# Fitting a minibinder to an ankyrin repeat surface

How can a small protein cover exposed aromatic and aliphatic side chains while satisfying the charges around them? That is the problem posed by this site on an ankyrin repeat domain-containing protein from Flavobacteriaceae. The binder has 68 residues and meets the site with two helices and a connecting loop. All structures and binding effects here are computed rather than measured.

Target sequence: MNRKKFLQQNLFLGSTMILAPSVLLAQDKIDQETVFNSELILEFVFAAHKSLEETKKILEKYPLLLNCTSQFKKGDFETAVGGASHMGRRDIADYLIGKGARLDIFNYAFLGYDDFIKKMVEDYPHFLNSYGPHGFTLLHHAQVGKRTELAEWLQSKGLTEKMFKGVFG

Starting binder: MTIEEQIEALEAENSDLFDQLPALWIGQNERQKGGEEDPPPEVDRELKRVARKLLAVTREIKRLEAML

Folding the sequences together gives this model.
């Protein structure tokens, strides 16, 4: 009900990141005062998939978004640097890292920490079949990072999938 | 339509939307050919549409679940 009214009045406002002028406005205000609005987090994470300039603009205004995580589906969480990594956007990833972004093993595979990735997989073989945002694998991240030797090594260990489908239902 | 039926319909829509995003991102990776270019406007609009709808559907499911 409240969401329907929000969507009706803000159908084009909310869909374009415009403020909600409905009864849901009180909920959006609370989100802005205590936690970031989920749509703002999505806007930032989404910008990091595609545009260095949009990423800079949003982060400069809201520096605390740096490590915020958007959820696209139950369990499918992604940070801005996560999006930049699986998209092969080294320019955006470097900017975010320069701001102190938190990284994970998939970011390291993209960035070229080949020996670290190999060590992790050797010490913890289950990592071979781990997945990052949306199901993108270590192989995908190595390939978009242009890490040909690491990608071949992962394949030699049996990882051939770039994305594990259905892992989030 | 019952609340449970509404949730089920939204979960089906959410699954369909989620399947669309990886395909669009893979397509952009291939278009870039190892480069670092922004998606063209029509691809960007579709990415934004799908991502926002996925978030909106997820929020509506949570709202309806709270009514049970």

Each candidate is compared with the working design, the best so far. Residues belong to the binder unless identified as the target's.

## The two helices and their connecting loop

Q: In helix 1, Phe18 rests against target Lys73, Asp76 and His134. What does p.Phe18Trp do?

A: The rank is essentially unchanged, so Phe18 stays. Trp18 contacts target Phe72 and Lys73 and hydrogen-bonds to the former's backbone, apparently an even trade.

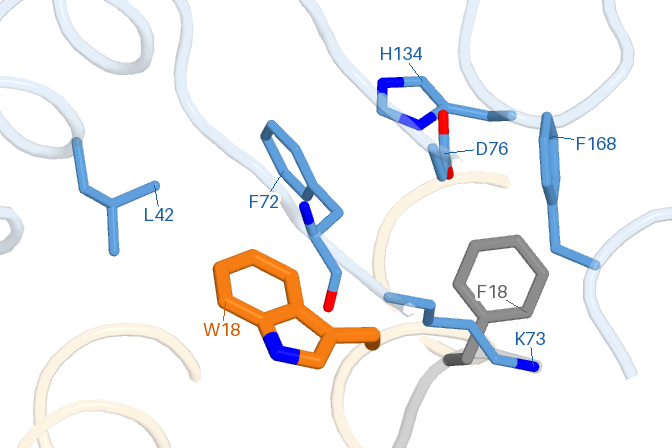
The p.Phe18Trp site, with the old side chain gray, the new one orange, and target residues including Phe72, Lys73 and His134 blue. In every panel, a dashed line is a polar contact in that particular model; the discussion ignores those that don't recur across predictions.

Q: Arg59 in helix 2 forms a salt bridge with target Glu39. How does p.Arg59Lys compare?

A: It ranks about level and is set aside. Lysine makes the same bridge, suggesting that either positive group serves.

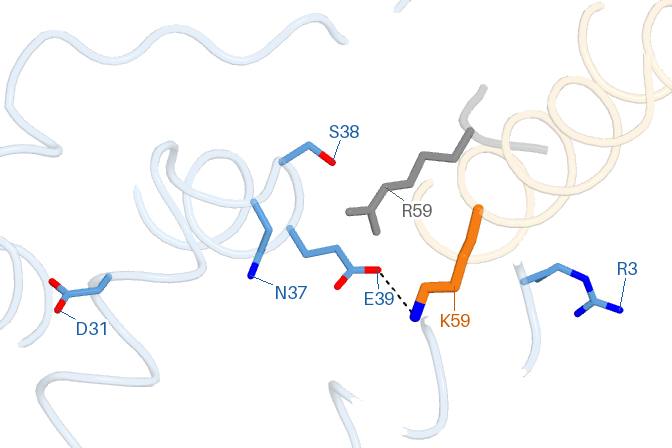
The p.Arg59Lys site with target Ser38 and Glu39.

Q: Loop residue Asp38 touches target Ser51 and pairs with target Arg89. What follows from p.Asp38Asn?

A: The predicted effect is negative, and Asp38 remains. No reliable pose emerges, but asparagine is similar in size and neutral, so the missing charge is a plausible cause.

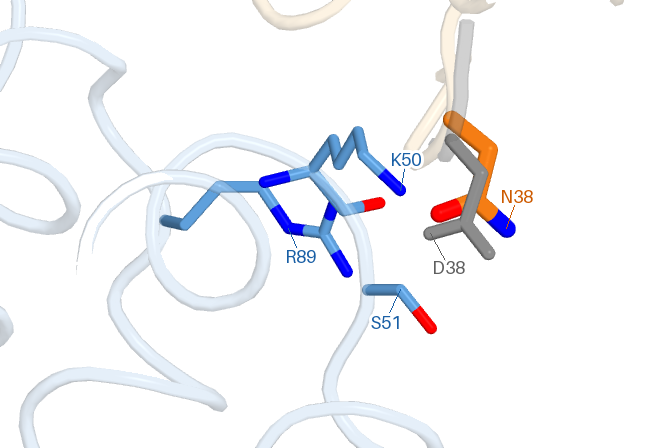
The p.Asp38Asn variant laid onto the earlier pose, with target Lys50, Ser51 and Arg89.

Q: The backbone of loop residue Glu37 hydrogen-bonds to target Arg89, while Arg59 pairs with target Glu39. How does p.Glu37Asp + p.Arg59Tyr fare?

A: It ranks lower and is dropped. Its placement is uncertain. Tyrosine cannot supply the salt bridge, although either mutation could be responsible.

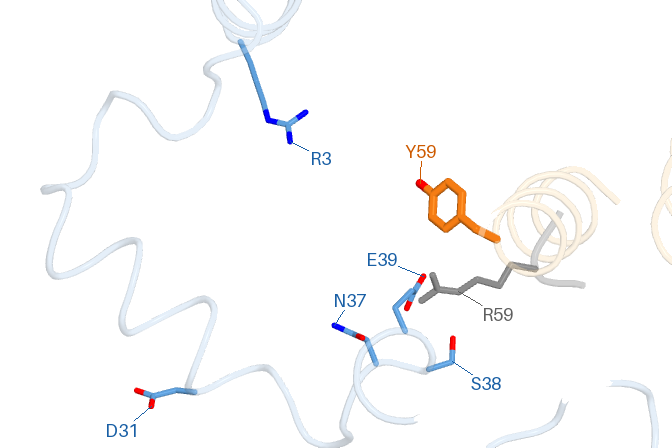
The p.Arg59Tyr site with target Ser38 and Glu39.

Q: Trp25 in helix 1 sits among target His49, Phe72, His86, Met87 and His134. What is expected of p.Trp25Asn?

A: This candidate is expected to be a weaker binder, so Trp25 stays. It cannot be positioned confidently, but a small polar amide is unlikely to replace the indole's broad packing surface.

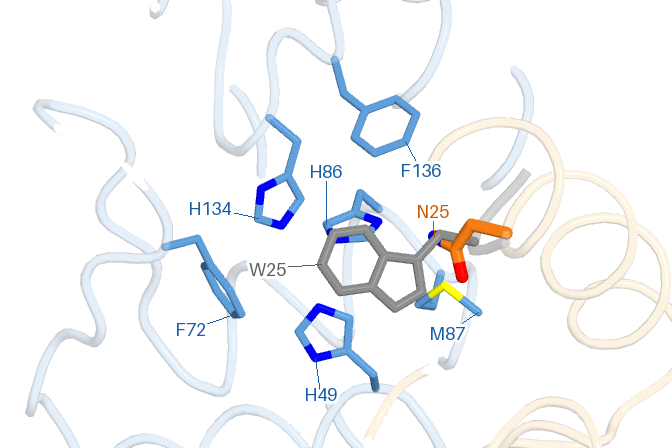
The p.Trp25Asn variant laid onto the earlier pose, with target His49, Phe72, His86, Met87 and His134.

## Along helix 2

Q: In helix 2, Ala51 touches target Leu42 and Phe46, while Thr58 has no consistent partner. What happens with p.Ala51Phe + p.Thr58Lys?

A: A large predicted gain makes this the working design. Phe51 lies against target Leu42, Glu43 and Phe46. Lys58 contacts target Leu42 and Phe72 and hydrogen-bonds to the backbones of target Gln71 and Phe72. The binder shifts, bonding Asn14 to the backbone of target Phe72 and pairing Asp19 with target Lys73, while some helix 1 packing disappears. Both larger side chains probably reach unused surface, but their contributions cannot be separated here.

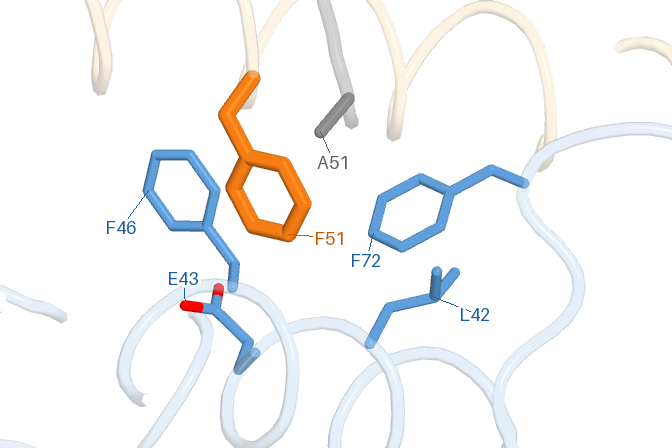
The p.Ala51Phe site with target Leu42, Glu43, Phe46 and Phe72.

Q: Nearby, Leu54 leans on target Phe72. Does p.Leu54Ile change the ranking?

A: Hardly, and Leu54 is retained. Ile54 makes no lasting target contact, while Trp25 gains one with target His86. The leucine contact may contribute little, or its loss may be offset.

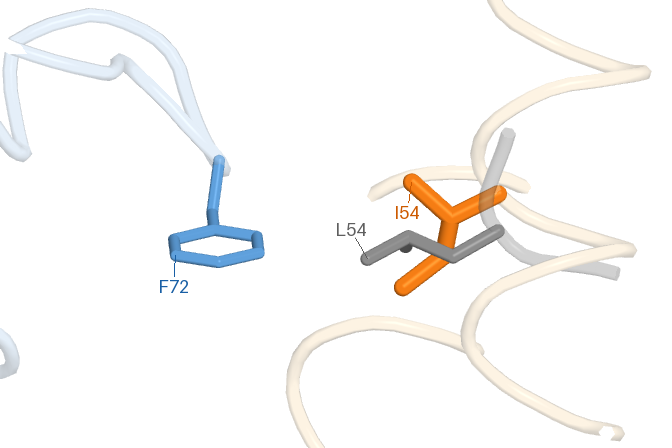
The p.Leu54Ile site with target Phe72.

Q: Asn14 in helix 1 bonds to the backbone of target Phe72, and Phe51 covers target Leu42, Glu43 and Phe46. Where does p.Asn14Val + p.Phe51Met rank?

A: It ranks lower, so neither mutation is kept. Val14 loses the hydrogen bond, and Met51 reaches target Leu42 and Phe46 but misses target Glu43. Either loss could explain the result.

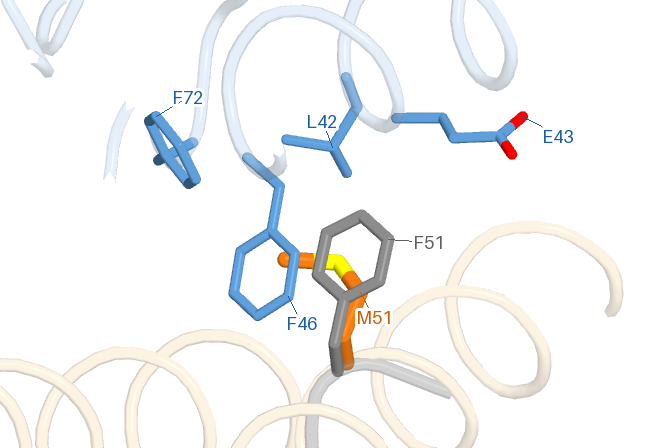
The p.Phe51Met site with target Leu42, Glu43 and Phe46.

## Around the charged rim

Q: Asp38 lies against target Ser51 and forms a salt bridge with target Arg89. What does p.Asp38Gln bring?

A: The predicted loss is large, and Asp38 stays. Gln38 only grazes target Lys50. The pose moves, separating Glu37 from target Arg89 and Pro39 from target Lys50. Since both neutral amides rank lower, the negative charge probably helps anchor the loop.

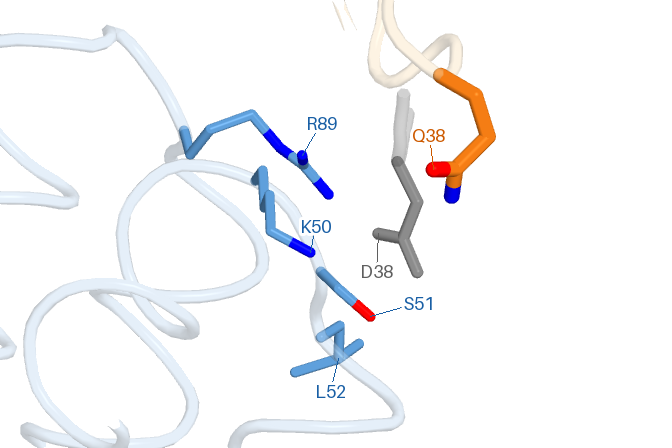
The p.Asp38Gln site with target Lys50, Ser51 and Arg89.

Q: Glu37 meets target Arg89 through its backbone, and Arg59 both packs and pairs with target Glu39. How does p.Glu37Tyr + p.Arg59Tyr compare?

A: Weaker binding is predicted, leaving the working design unchanged. In a shifted pose, Tyr37 preserves the backbone bond, whereas Tyr59 scarcely reaches target Glu39. The lost salt bridge is a reasonable suspect, although Tyr59 is never tested alone.

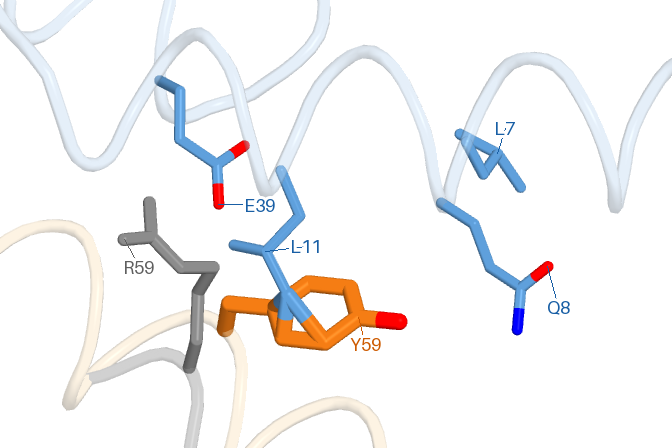
The p.Arg59Tyr site with target Leu7, Gln8, Leu11 and Glu39.

Q: Phe51 contacts target Leu42, Glu43 and Phe46. What is the effect of p.Phe51Arg?

A: The predicted effect is negative, so Phe51 remains. Arg51 still touches target Phe46 but brings positive charge beside target Lys50. The binder moves, and Asp38 and Asp44 lose their salt bridges to target Arg89 and Lys50. Repulsion and reduced nonpolar packing probably both contribute.

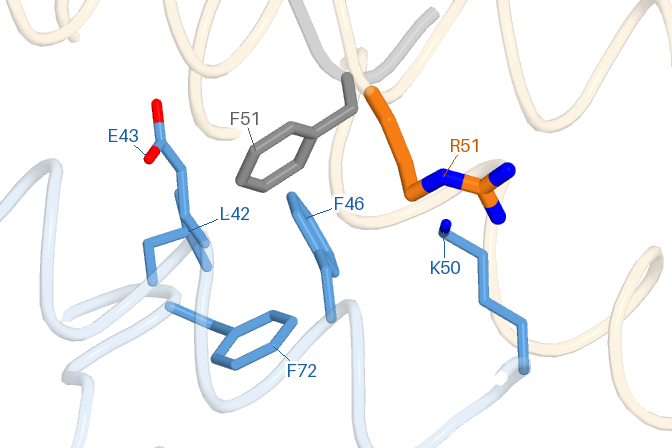
The p.Phe51Arg site with target Leu42, Glu43, Phe46 and Lys50.

## The helical faces and the loop's edge

Q: Phe18 now rests on target Phe72, Lys73 and His134. How does p.Phe18Val fare?

A: It ranks far higher and becomes the working design. Val18 keeps contact with target Phe72 and Lys73. The pose adjusts, bringing Leu21 onto target Phe46 and Phe72, and Pro22 onto target Met163. A smaller side chain may let helix 1 settle more favorably, which would fit the lack of benefit from tryptophan in the starting design.

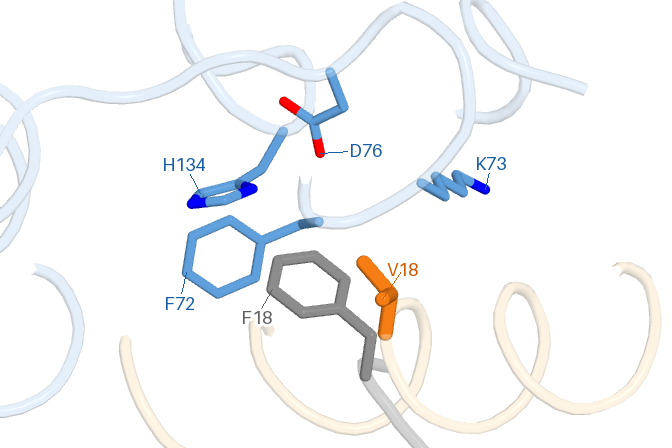
The p.Phe18Val site with target Phe72, Lys73, Asp76 and His134.

Q: Loop residue Glu36 lies along target Arg89, Arg90 and Asp91, bonding to the backbones of the last two while close to the aspartate's like charge. Phe51 covers target Leu42, Glu43 and Phe46. What does p.Glu36Arg + p.Phe51Glu do?

A: The result is a predicted loss, and both are discarded. The pose changes and Arg36 finds no stable partner. Glu51 pairs with target Lys50 but retains only target Phe46 among its packing partners. The new bridge apparently cannot repay the combined losses.

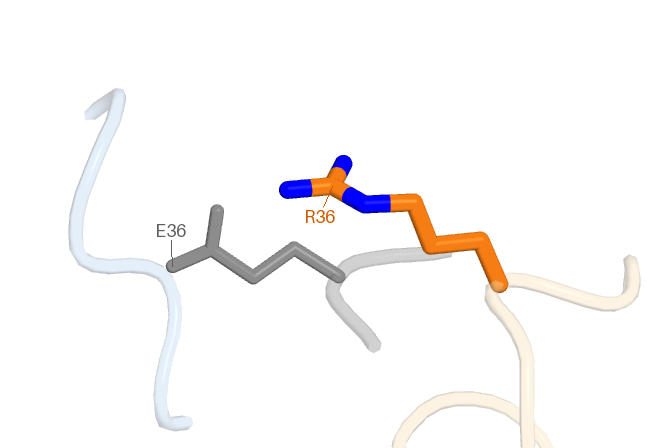
The p.Glu36Arg site with the old binder laid onto the new pose and no target residue close enough to draw.

Q: In helix 2, Leu47 touches target Phe46, while Lys58 contacts target Leu42 and bonds to the backbones of target Gln71 and Phe72. What about p.Leu47Phe + p.Lys58Asn?

A: The ranking barely moves, so the working design stands. Phe47 reaches target Phe46 and Lys50, while Asn58 disengages. The effects may cancel, or both may be small.

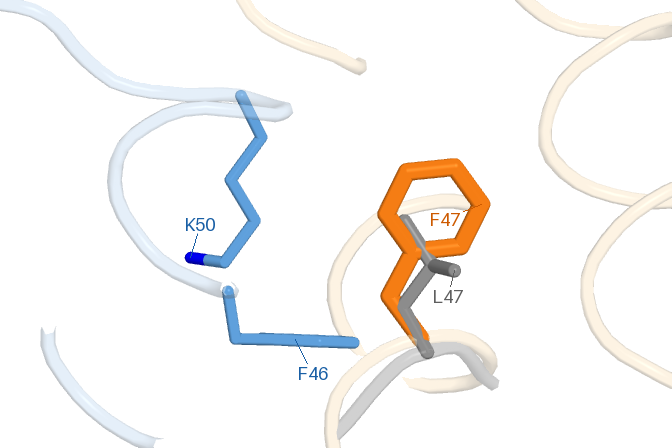
The p.Leu47Phe site with target Phe46 and Lys50, the old binder laid onto the new pose.

Q: Leu21 in helix 1 meets target Phe46 and Phe72. What is expected of p.Leu21Trp?

A: It is expected to be a much weaker binder, and Leu21 stays. Trp21 touches the same rings, but Trp25 loses target His134, Gln32 loses its bond to the backbone of target Met87, and Glu36 stops packing against target Arg89. The added bulk probably disturbs the fit farther along the interface.

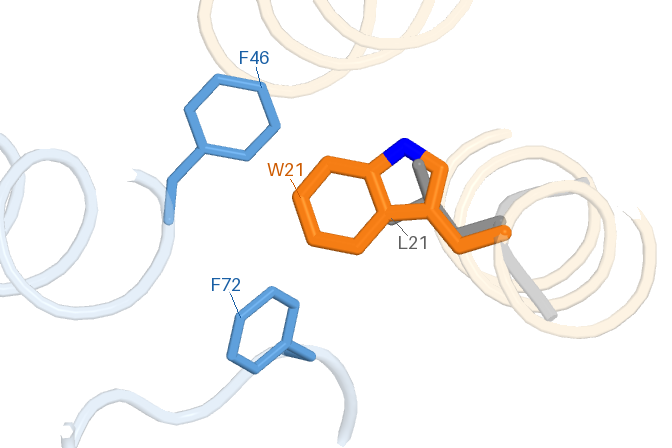
The p.Leu21Trp site with target Phe46 and Phe72.

Q: Asn29 in helix 1 contacts target Met87 and Val144 and hydrogen-bonds to the methionine's backbone. Where does p.Asn29Ile rank?

A: It ranks higher and is adopted. Ile29 gives up the hydrogen bond but keeps both packing partners, and the backbones of Gly34 and Glu36 gain bonds to target Lys146 and Arg89, respectively. A hydrocarbon side chain probably suits these two nonpolar neighbors better than an amide.

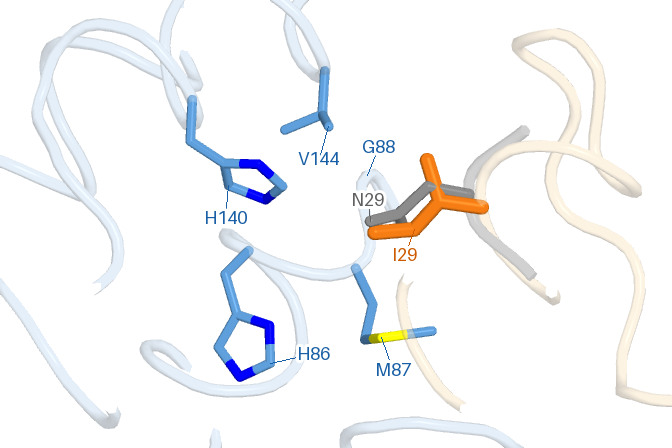
The p.Asn29Ile site with target His86, Met87, His140 and Val144.

## The whole interface

The best design carries p.Phe18Val + p.Asn29Ile + p.Ala51Phe + p.Thr58Lys. It ranks far higher than the start, and its interface is predicted with confidence.

Final binder: MTIEEQIEALEAENSDLVDQLPALWIGQIERQKGGEEDPPPEVDRELKRVFRKLLAVKREIKRLEAML

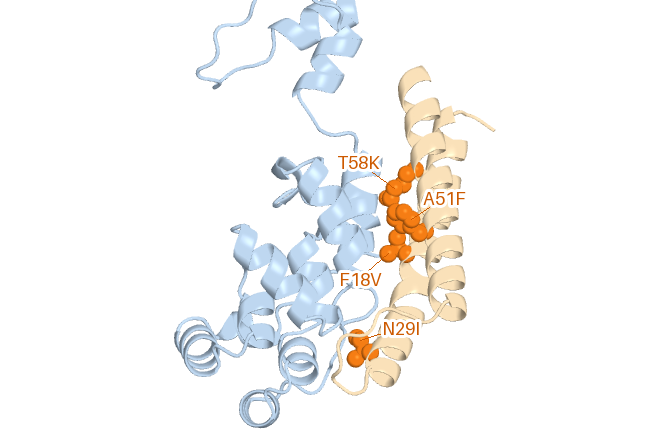
The final complex, with the target pale blue, the binder pale orange, and side chains that differ from the start as orange spheres.

On helix 1, the predictions favor nonpolar side chains of well-matched size: compact Val18 beside target Phe72 and Lys73, Leu21 against target Phe46 and Phe72, broad Trp25 among the target's histidines, and Ile29 against target Met87 and Val144. On helix 2, they favor aromatic Phe51 over target Leu42 and Phe46. Lys58 reaches the target backbone, though its individual value remains unresolved.

At the rim, they favor negative Asp38 facing target Arg89 and, less certainly, arginine or lysine at position 59 facing target Glu39. Asn14 and Glu36 seem worth preserving, on the evidence of paired mutations only. The predictions argue against bulky rings at binder positions 18 and 21, a small polar residue at 25, neutral amides at 38, and charge at 51.